Binding a bacterial DJ-1 family protein with a helical minibinder

A cysteine, the hallmark residue of the DJ-1 family, lies among glycines and aromatic side chains on the surface of this bacterial member of the family. That surface is the site addressed here by a 68-residue minibinder. All structures and changes in binding described below are a model's predictions, and none has been observed in an experiment.

The target sequence is: MAKVYVFLADGFEEIEALTVVDLLRRAGVDVTTVSITENNLVHGAHGIDVMADILFKDDLSEADMLVLPGGGLGTRNLLDHEGLKDLLIDYEKKGRYLAAICAAPSILGTHGLLKGKRAICYPGFEDKLTGAVVTNDKVVVDGKIITSKGAGTSIEFSLELIKILCGEEASNQILNGIQYQ

The starting binder sequence is: VRDPFEVTDADVEAATDALADPFRGPEENERLARGPGRGRYRPFLDFLRDDLRTTMTHAARRARRAAQ

In silico complex, binder last:
């Protein structure tokens, strides 16, 4: 069973975070939401509050993938969290998956994790993707790095994560089950 | 006396400038939004402003309810 952490900060983008959680759980992925605040109750960018499953802790090294949702304030709060920075660098060193959407790919870029990688982000954030080759696709996969544009590409982003973790057949089953086509 | 739960345009602009770059002020942000590279910098600022207005509005509503 694949294991994924989705990180929530105050100001997180609700569509991006919850679509990943919902679709990956439908696929049988063990998705745990992690609050980087002192509270399990996390305030979304657009006024939807979510109870995270756990608080950030030192022992989060067991997952296959880390996922960073966007949001203006949410991205900044994730970027400023030193524990999360150390975790992202550790996962890259271990060859594990790092996924980010909307403004959140800028977190990976700022921490030096996109050097030489193809990536995408929300329009206007490209200069924060330090060292990346910015492309124009809804979802970009380059090795262990997965990036996407924003709330409007959240389903495609999630389906690609399911394909990586569970295979193409599993991803197609979720696509059909949510009536995407 | 200012309503502590009101989100003004000035509050949103100050938060936008601080979030865009903590070492820049509003004049430099506007210079970049009008100068070379403006095709990406103006949309970047506009995204932050629009997102923060909504975020700050809902935070203020939450704080008002908690104070009642």
């Amino acid at each position: 069973m694949a294991k994924v952490y989705v990180f929530l900060a105050d100001g997180f983008e609700e569509i991006e975070a919850l679509t990943v959680v919902d679709l990956l759980r439908r696929a049988g992925v063990d998705v745990t939401t992690v609050s980087i605040t002192e509270n399990n109750l996390v305030h979304g960018a657009h006024g939807i509050d979510v109870m995270a499953d756990i608080l950030f802790k030192d022992d989060l090294s067991e997952a296959d993938m880390l996922v960073l949702p966007g949001g203006g304030l949410g991205t900044r709060n994730l970027l400023d969290h030193e524990g999360l920075k150390d975790l992202l660098i550790d996962y890259e060193k271990k060859g594990r998956y790092l996924a980010a959407i909307c403004a959140a790919p800028s977190i990976l870029g700022t921490h030096g994790l996109l050097k030489g990688k193809r990536a995408i982000c929300y329009p206007g954030f490209e200069d924060k993707l330090t060292g990346a080759v910015v492309t124009n696709d809804k979802v970009v996969v380059d090795g262990k790095i997965i990036t996407s544009k924003g709330a409007g590409t959240s389903i495609e982003f999630s389906l690609e994560l399911i394909k990586i973790l569970c295979g193409e057949e599993a991803s197609n089953q979720i696509l059909n089950g949510i009536q995407y086509q | 006396v200012r309503d502590p739960f009101e989100v003004t345009d000035a509050d949103v602009e100050a938060a936008t400038d601080a979030l865009a770059d903590p070492f820049r002020g509003p004049e430099e942000n506007e210079r970049l939004a009008r100068g070379p590279g403006r095709g990406r910098y103006r949309p970047f600022l506009d995204f932050l402003r629009d997102d923060l207005r909504t975020t700050m509005t809902h935070a203020a509503r939450r704080a008002r309810r908690a104070a009642q």

The binder's third helix runs across the site. Its F47 rests against the target's cysteine, C102, and its F44 covers the target's G124, F125 and K128. Farther along, binder residues D51, T54, T55, H58 and R62 meet the target around G72 and from H43 to G47, while R40 pairs with the target's D127. From the first helix, L19 and P22 touch the target's R76. Each design is compared with the reference, the best binder up to that point, which is initially the starting one.

With F47->S, predicted binding is weaker. The phenylalanine lies against the target's C102, Y122 and F125, and serine offers little surface in its place. The model cannot position this variant reliably, so lost packing is a plausible cause but remains an inference.

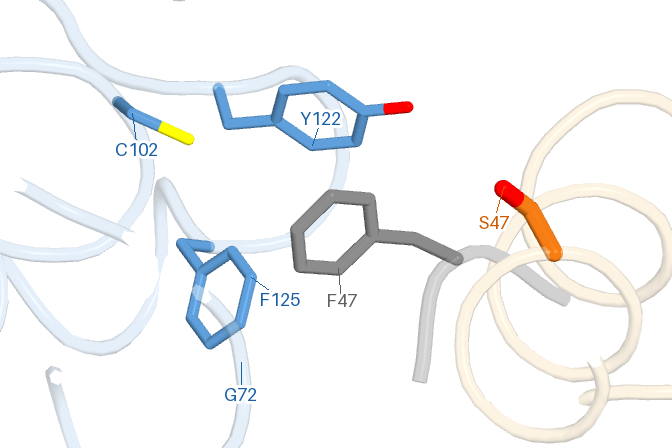
F47->S near the target's C102, Y122 and F125, with the old side chain in gray, the new one in orange and target residues in blue. Each close-up shows one of several predicted models, with close polar atoms joined by dashes; some don't hold up in repeat predictions, and the text doesn't count them.

The replacement D51->L underperforms in silico. Aspartate forms hydrogen bonds with the target's H46 and the backbone of G72, which a leucine side chain cannot do. No dependable binding arrangement emerges for the variant.

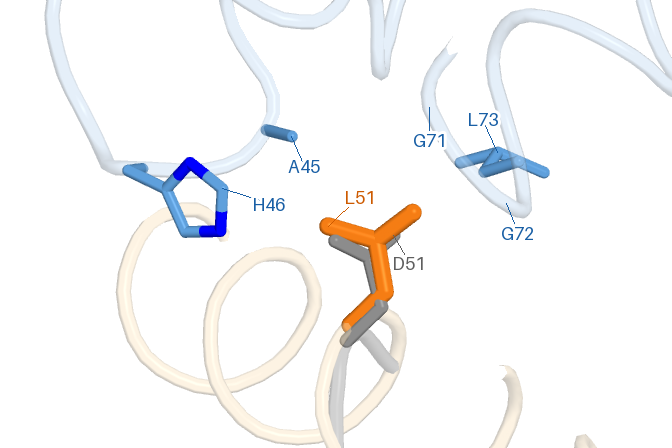
D51->L near the target's H46, G71 and G72, with the variant laid onto the earlier design's pose.

A design combining L19->F and D51->E is less likely to bind, by the model. In the reference, L19 lies against the target's R76 and hydrogen-bonds to it through the binder's backbone. Glutamate retains the charge of D51 but carries it farther from the helix. The complex is uncertain, and the effects of the two replacements cannot be separated.

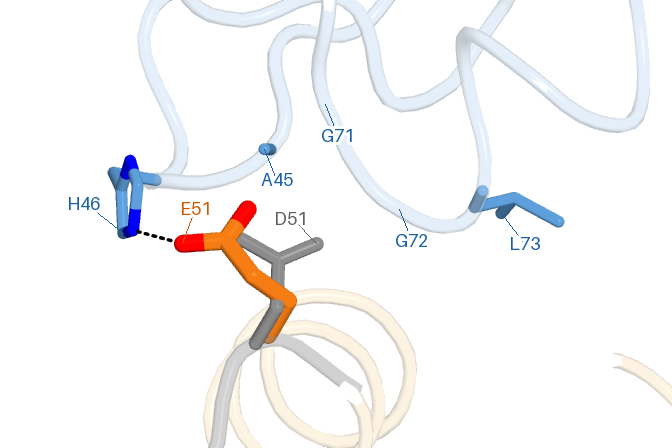
D51->E beside the target's H46, G71 and G72.

D51->S also gives weaker predicted binding, without a settled placement. Serine can form hydrogen bonds, but it is short and uncharged. Taken together, the replacements at this position suggest that reaching the target's H46 and G72 calls for both the length and the carboxylate of aspartate.

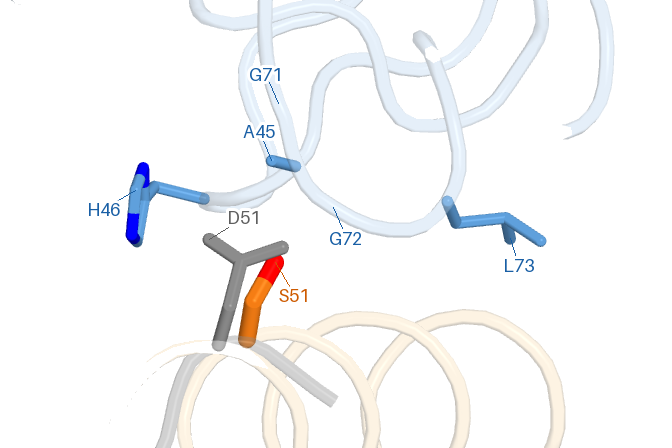
D51->S beside the target's A45, H46 and G72.

The next design, H58->N, underperforms in silico. The histidine ring rests on the target's H46 and G47, and a small amide would probably cover them less well, although the variant's own contacts are unresolved.

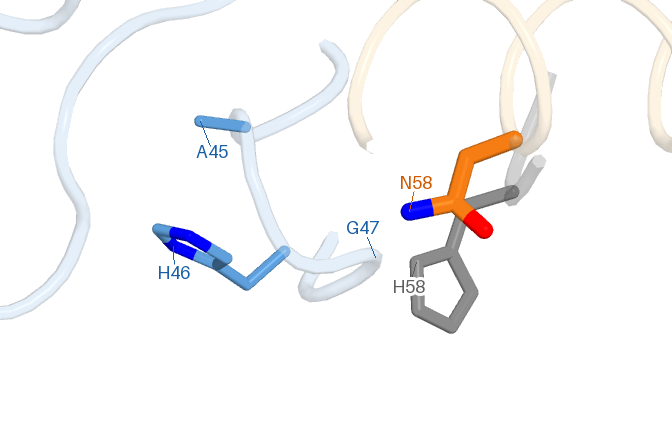
H58->N next to the target's A45, H46 and G47.

F47->Y makes the binder less likely to bind, by the model, and leaves its position in doubt. Tyrosine preserves the ring and adds only a hydroxyl group. The space beside the target's C102, Y122 and F125 may have no room or hydrogen-bonding partner for that group.

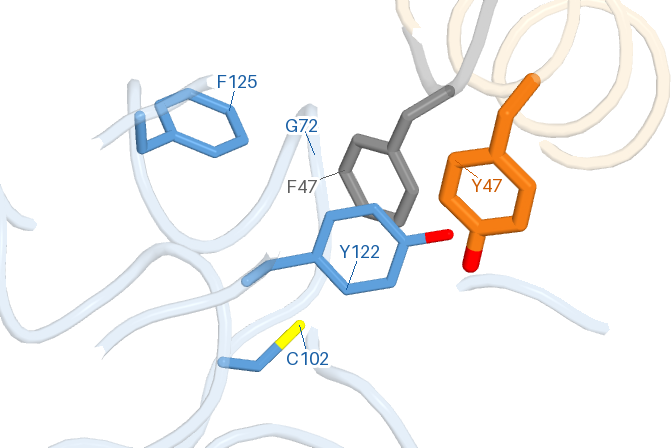
F47->Y among the target's G72, C102, Y122 and F125.

When L19->F is paired with F47->N, predicted binding is weaker. The first replacement enlarges the side chain beside the target's R76, and the second puts a polar amide where a ring met C102. The loss of that ring would fit the earlier results, but no trustworthy complex is obtained and neither replacement is isolated.

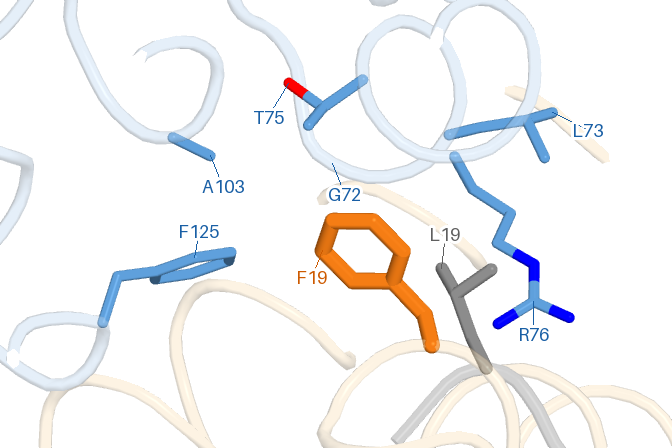
L19->F near the target's L73, T75 and R76.

F47->T underperforms in silico, again with no clear placement. Threonine is branched close to the backbone and probably falls short of the target's C102, Y122 and F125. The starting binder remains the reference.

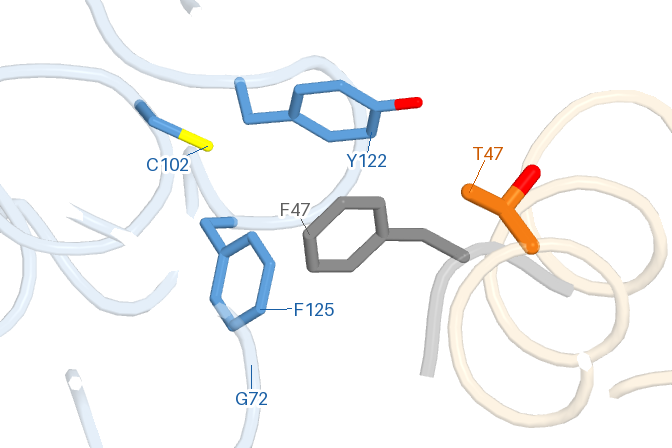
F47->T facing the target's C102, Y122 and F125.

With P43->N, the binder is more likely to bind, by the model. The proline in the third helix has no consistent contact with the target, whereas asparagine lies against the target's P123 and hydrogen-bonds to its backbone. The binder's R40 also settles onto the target's G124 and E126, although D51 loses its bond to H46. Removing proline restores a backbone NH group, which may help the helix as well. This design becomes the reference.

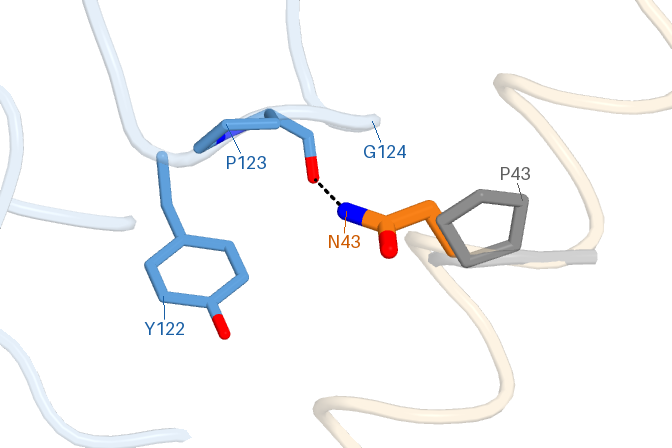
P43->N beside the target's Y122, P123 and G124.

On this new background, H58->N gives weaker predicted binding. The histidine here rests on the target's G47, and without it the model again finds no reliable arrangement. The repeated result suggests that the flat ring suits a surface where glycine leaves the backbone exposed.

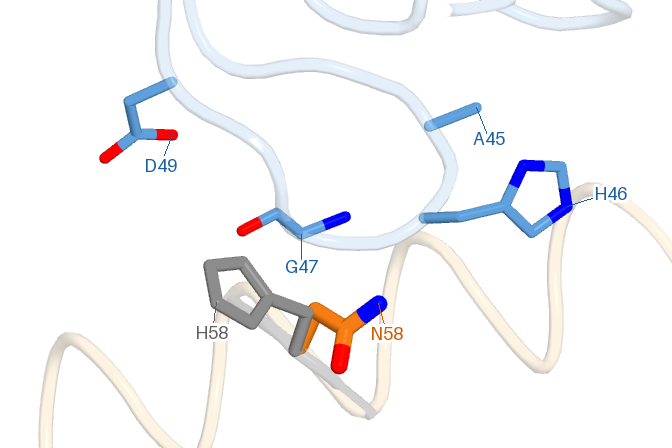
H58->N near the target's H46, G47 and D49.

F23->W outperforms the reference in silico. The phenylalanine in the first helix makes no lasting contact, but tryptophan reaches the target's T75, R76, L79, F125 and K128. Its broad indole ring suits a patch built from nonpolar side chains and the aliphatic stems of arginine and lysine, and this added packing probably explains the gain. Next door, the binder's R24 forms a salt bridge with the target's D127. N43 loses its hydrogen bond to the target's P123, so the advantage does not require that bond. W23 is carried forward along with N43.

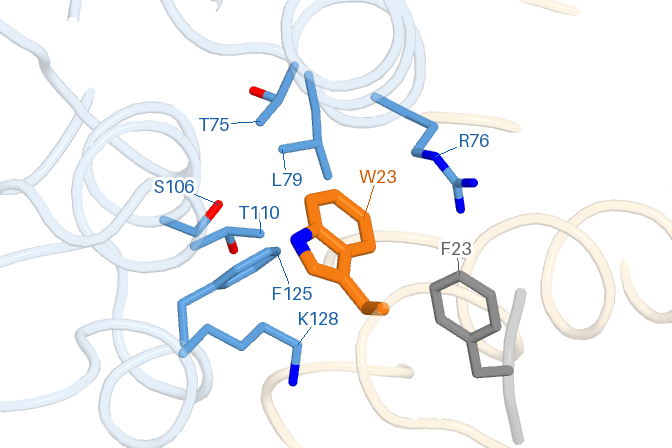
F23->W among the target's T75, R76, L79, F125 and K128, with the old binder laid onto the new pose.

For P22->Q together with T54->S, predicted binding is much stronger. Glutamine keeps the proline's contact with the target's R76, and the binder's backbone at this position now hydrogen-bonds to that arginine. In the third helix, serine exchanges the threonine's packing on the target's H46 for a hydrogen bond to the backbone of A45.

The neighbors adjust too. The binder's W23 reaches the target's S106 and trades its packing on K128 for a bond through its own backbone, while R24 bonds to the backbone of the target's G124. Because the replacements arrive together, neither can be credited alone, and both enter the reference.

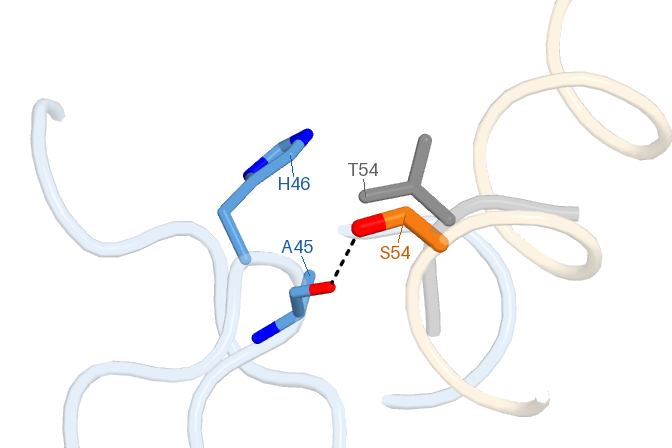
T54->S next to the target's A45 and H46.

The combination of F47->W and H58->Q is less likely to bind, by the model. Tryptophan touches the same target residues as the reference phenylalanine, namely G71, G72, C102, A103, Y122 and F125. Glutamine likewise keeps the histidine's contacts with the target's H46 and G47. Elsewhere, the binder's S54 and T55 gain hydrogen bonds, while D51 loses packing on the target's G72 and a bond to the backbone of L73. A larger ring could be displacing D51, but the contacts do not establish which replacement is responsible.

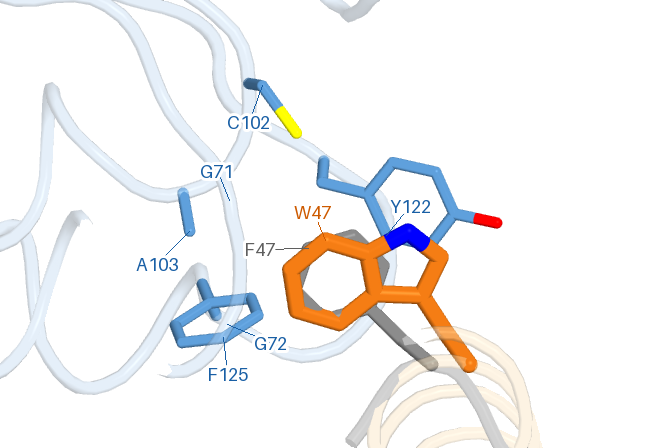
F47->W surrounded by the target's G71, G72, C102, A103, Y122 and F125.

F47->A underperforms by a wide margin in silico. Of the target pocket that surrounds phenylalanine, alanine reaches only Y122, leaving C102 and its other neighbors uncovered. New hydrogen bonds from the binder's N43 and T55 do not compensate. Since smaller, more polar and larger side chains all appear in poorer designs, the pocket seems closely matched to a plain phenyl ring.

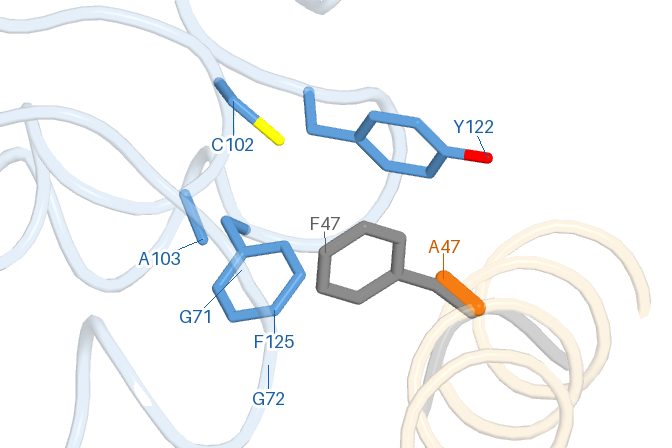
F47->A facing the target's G71, G72, C102, A103, Y122 and F125.

Predicted binding is stronger with R24->Y. Arginine forms a salt bridge with the target's D127 and a hydrogen bond to the backbone of G124, but it also holds a positive charge close to the target's K128. Tyrosine keeps the packing on K128 without that charge. The binder's R40 takes over the pairing with D127, W23 regains its packing on K128, and the binder's acidic E28 is no longer close to D127. The likely benefit is that like charges are separated while the target's aspartate still has a partner. Y24 joins the reference.

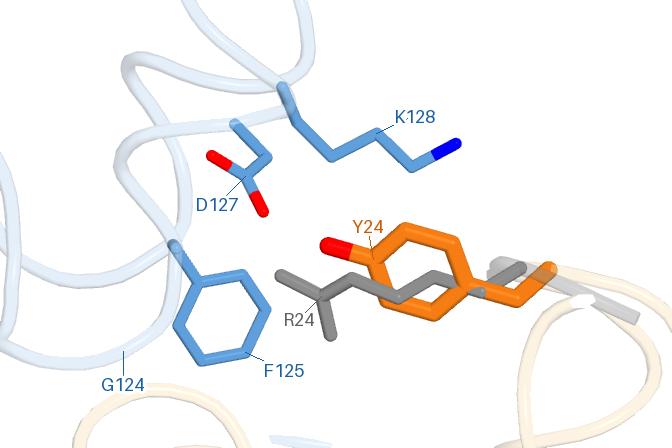
R24->Y near the target's G124, D127 and K128.

L19->F, now made alone, leaves predicted binding about the same. Leucine touches the target's R76, and phenylalanine extends the contact to G72 and L73. The binder's D51 and H58 gain hydrogen bonds, but S54 loses its bond to the target's H46 and W23 leaves S106. These changes may offset one another, and the reference keeps L19. The result also points to the other replacement as the likelier problem in each earlier design containing F19, although the background has changed.

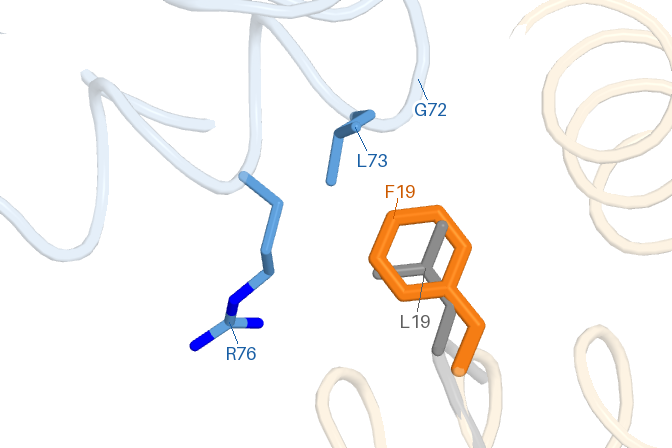
L19->F against the target's G72, L73 and R76.

With F44->L, the binder is far less likely to bind, by the model. Leucine still touches the target's G124 and F125, while the binder's W23 loses contact with L79 and D51 loses packing on G72. These modest changes do not fully explain so large an effect. A flat ring may fit over glycine and against another aromatic ring in a way that a branched side chain cannot.

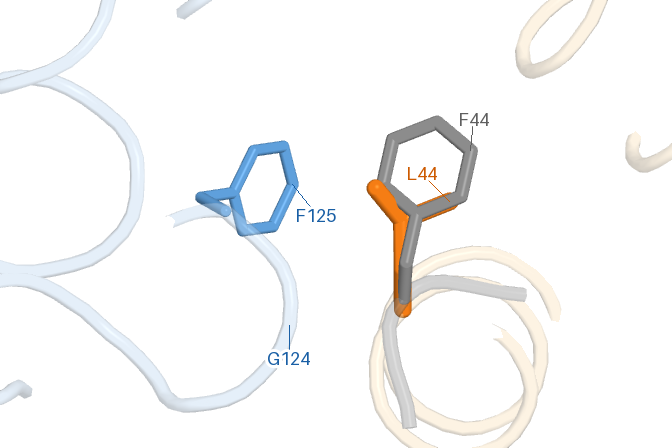
F44->L against the target's G124 and F125.

R40->N performs about as well as the reference in silico. Arginine lies along the target's G124 and E126 and forms a salt bridge with D127. Asparagine instead hydrogen-bonds to E126 and the backbone of G124. This polar edge of the site appears to accept either arrangement, and R40 is retained.

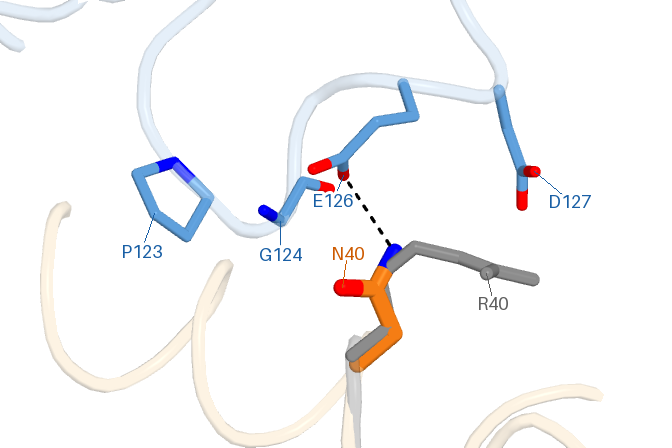
R40->N beside the target's G124, E126 and D127.

The best design overall carries P22->Q, F23->W, R24->Y, P43->N and T54->S. Its predicted binding is much stronger than that of the starting binder, and its interface is modelled with confidence.

Its sequence is: VRDPFEVTDADVEAATDALADQWYGPEENERLARGPGRGRYRNFLDFLRDDLRSTMTHAARRARRAAQ

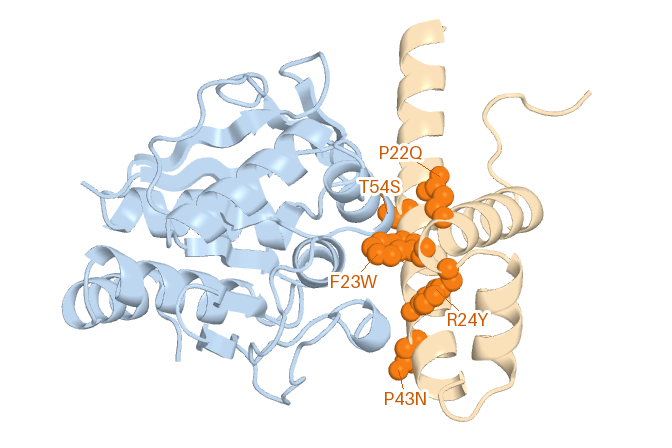
The whole final complex, with the target in pale blue, the binder in pale orange and the side chains that differ from the start as orange spheres.

For this target, the predictions favor an interface carried by aromatic rings: phenylalanine at binder position 47 against C102, phenylalanine at 44 over G124 and F125, and tryptophan at 23 on the patch around R76 and L79. Beside these, they favor aspartate at 51 for the backbone of the target's G72, and histidine at 58 over H46 and G47. Tyrosine is preferred to arginine at 24, next to the target's K128, and asparagine to proline at 43. Glutamine at 22 and serine at 54 are supported as a pair. Binder position 19 accepts leucine or phenylalanine, and position 40 accepts arginine or asparagine.

The changes to avoid, by the same predictions, are shrinking either core phenylalanine, adding a hydroxyl to F47, altering the length or charge of D51, and replacing H58 with a small amide. Throughout the site, the modelled fit of a side chain is a better guide than whether it merely touches the same neighbors.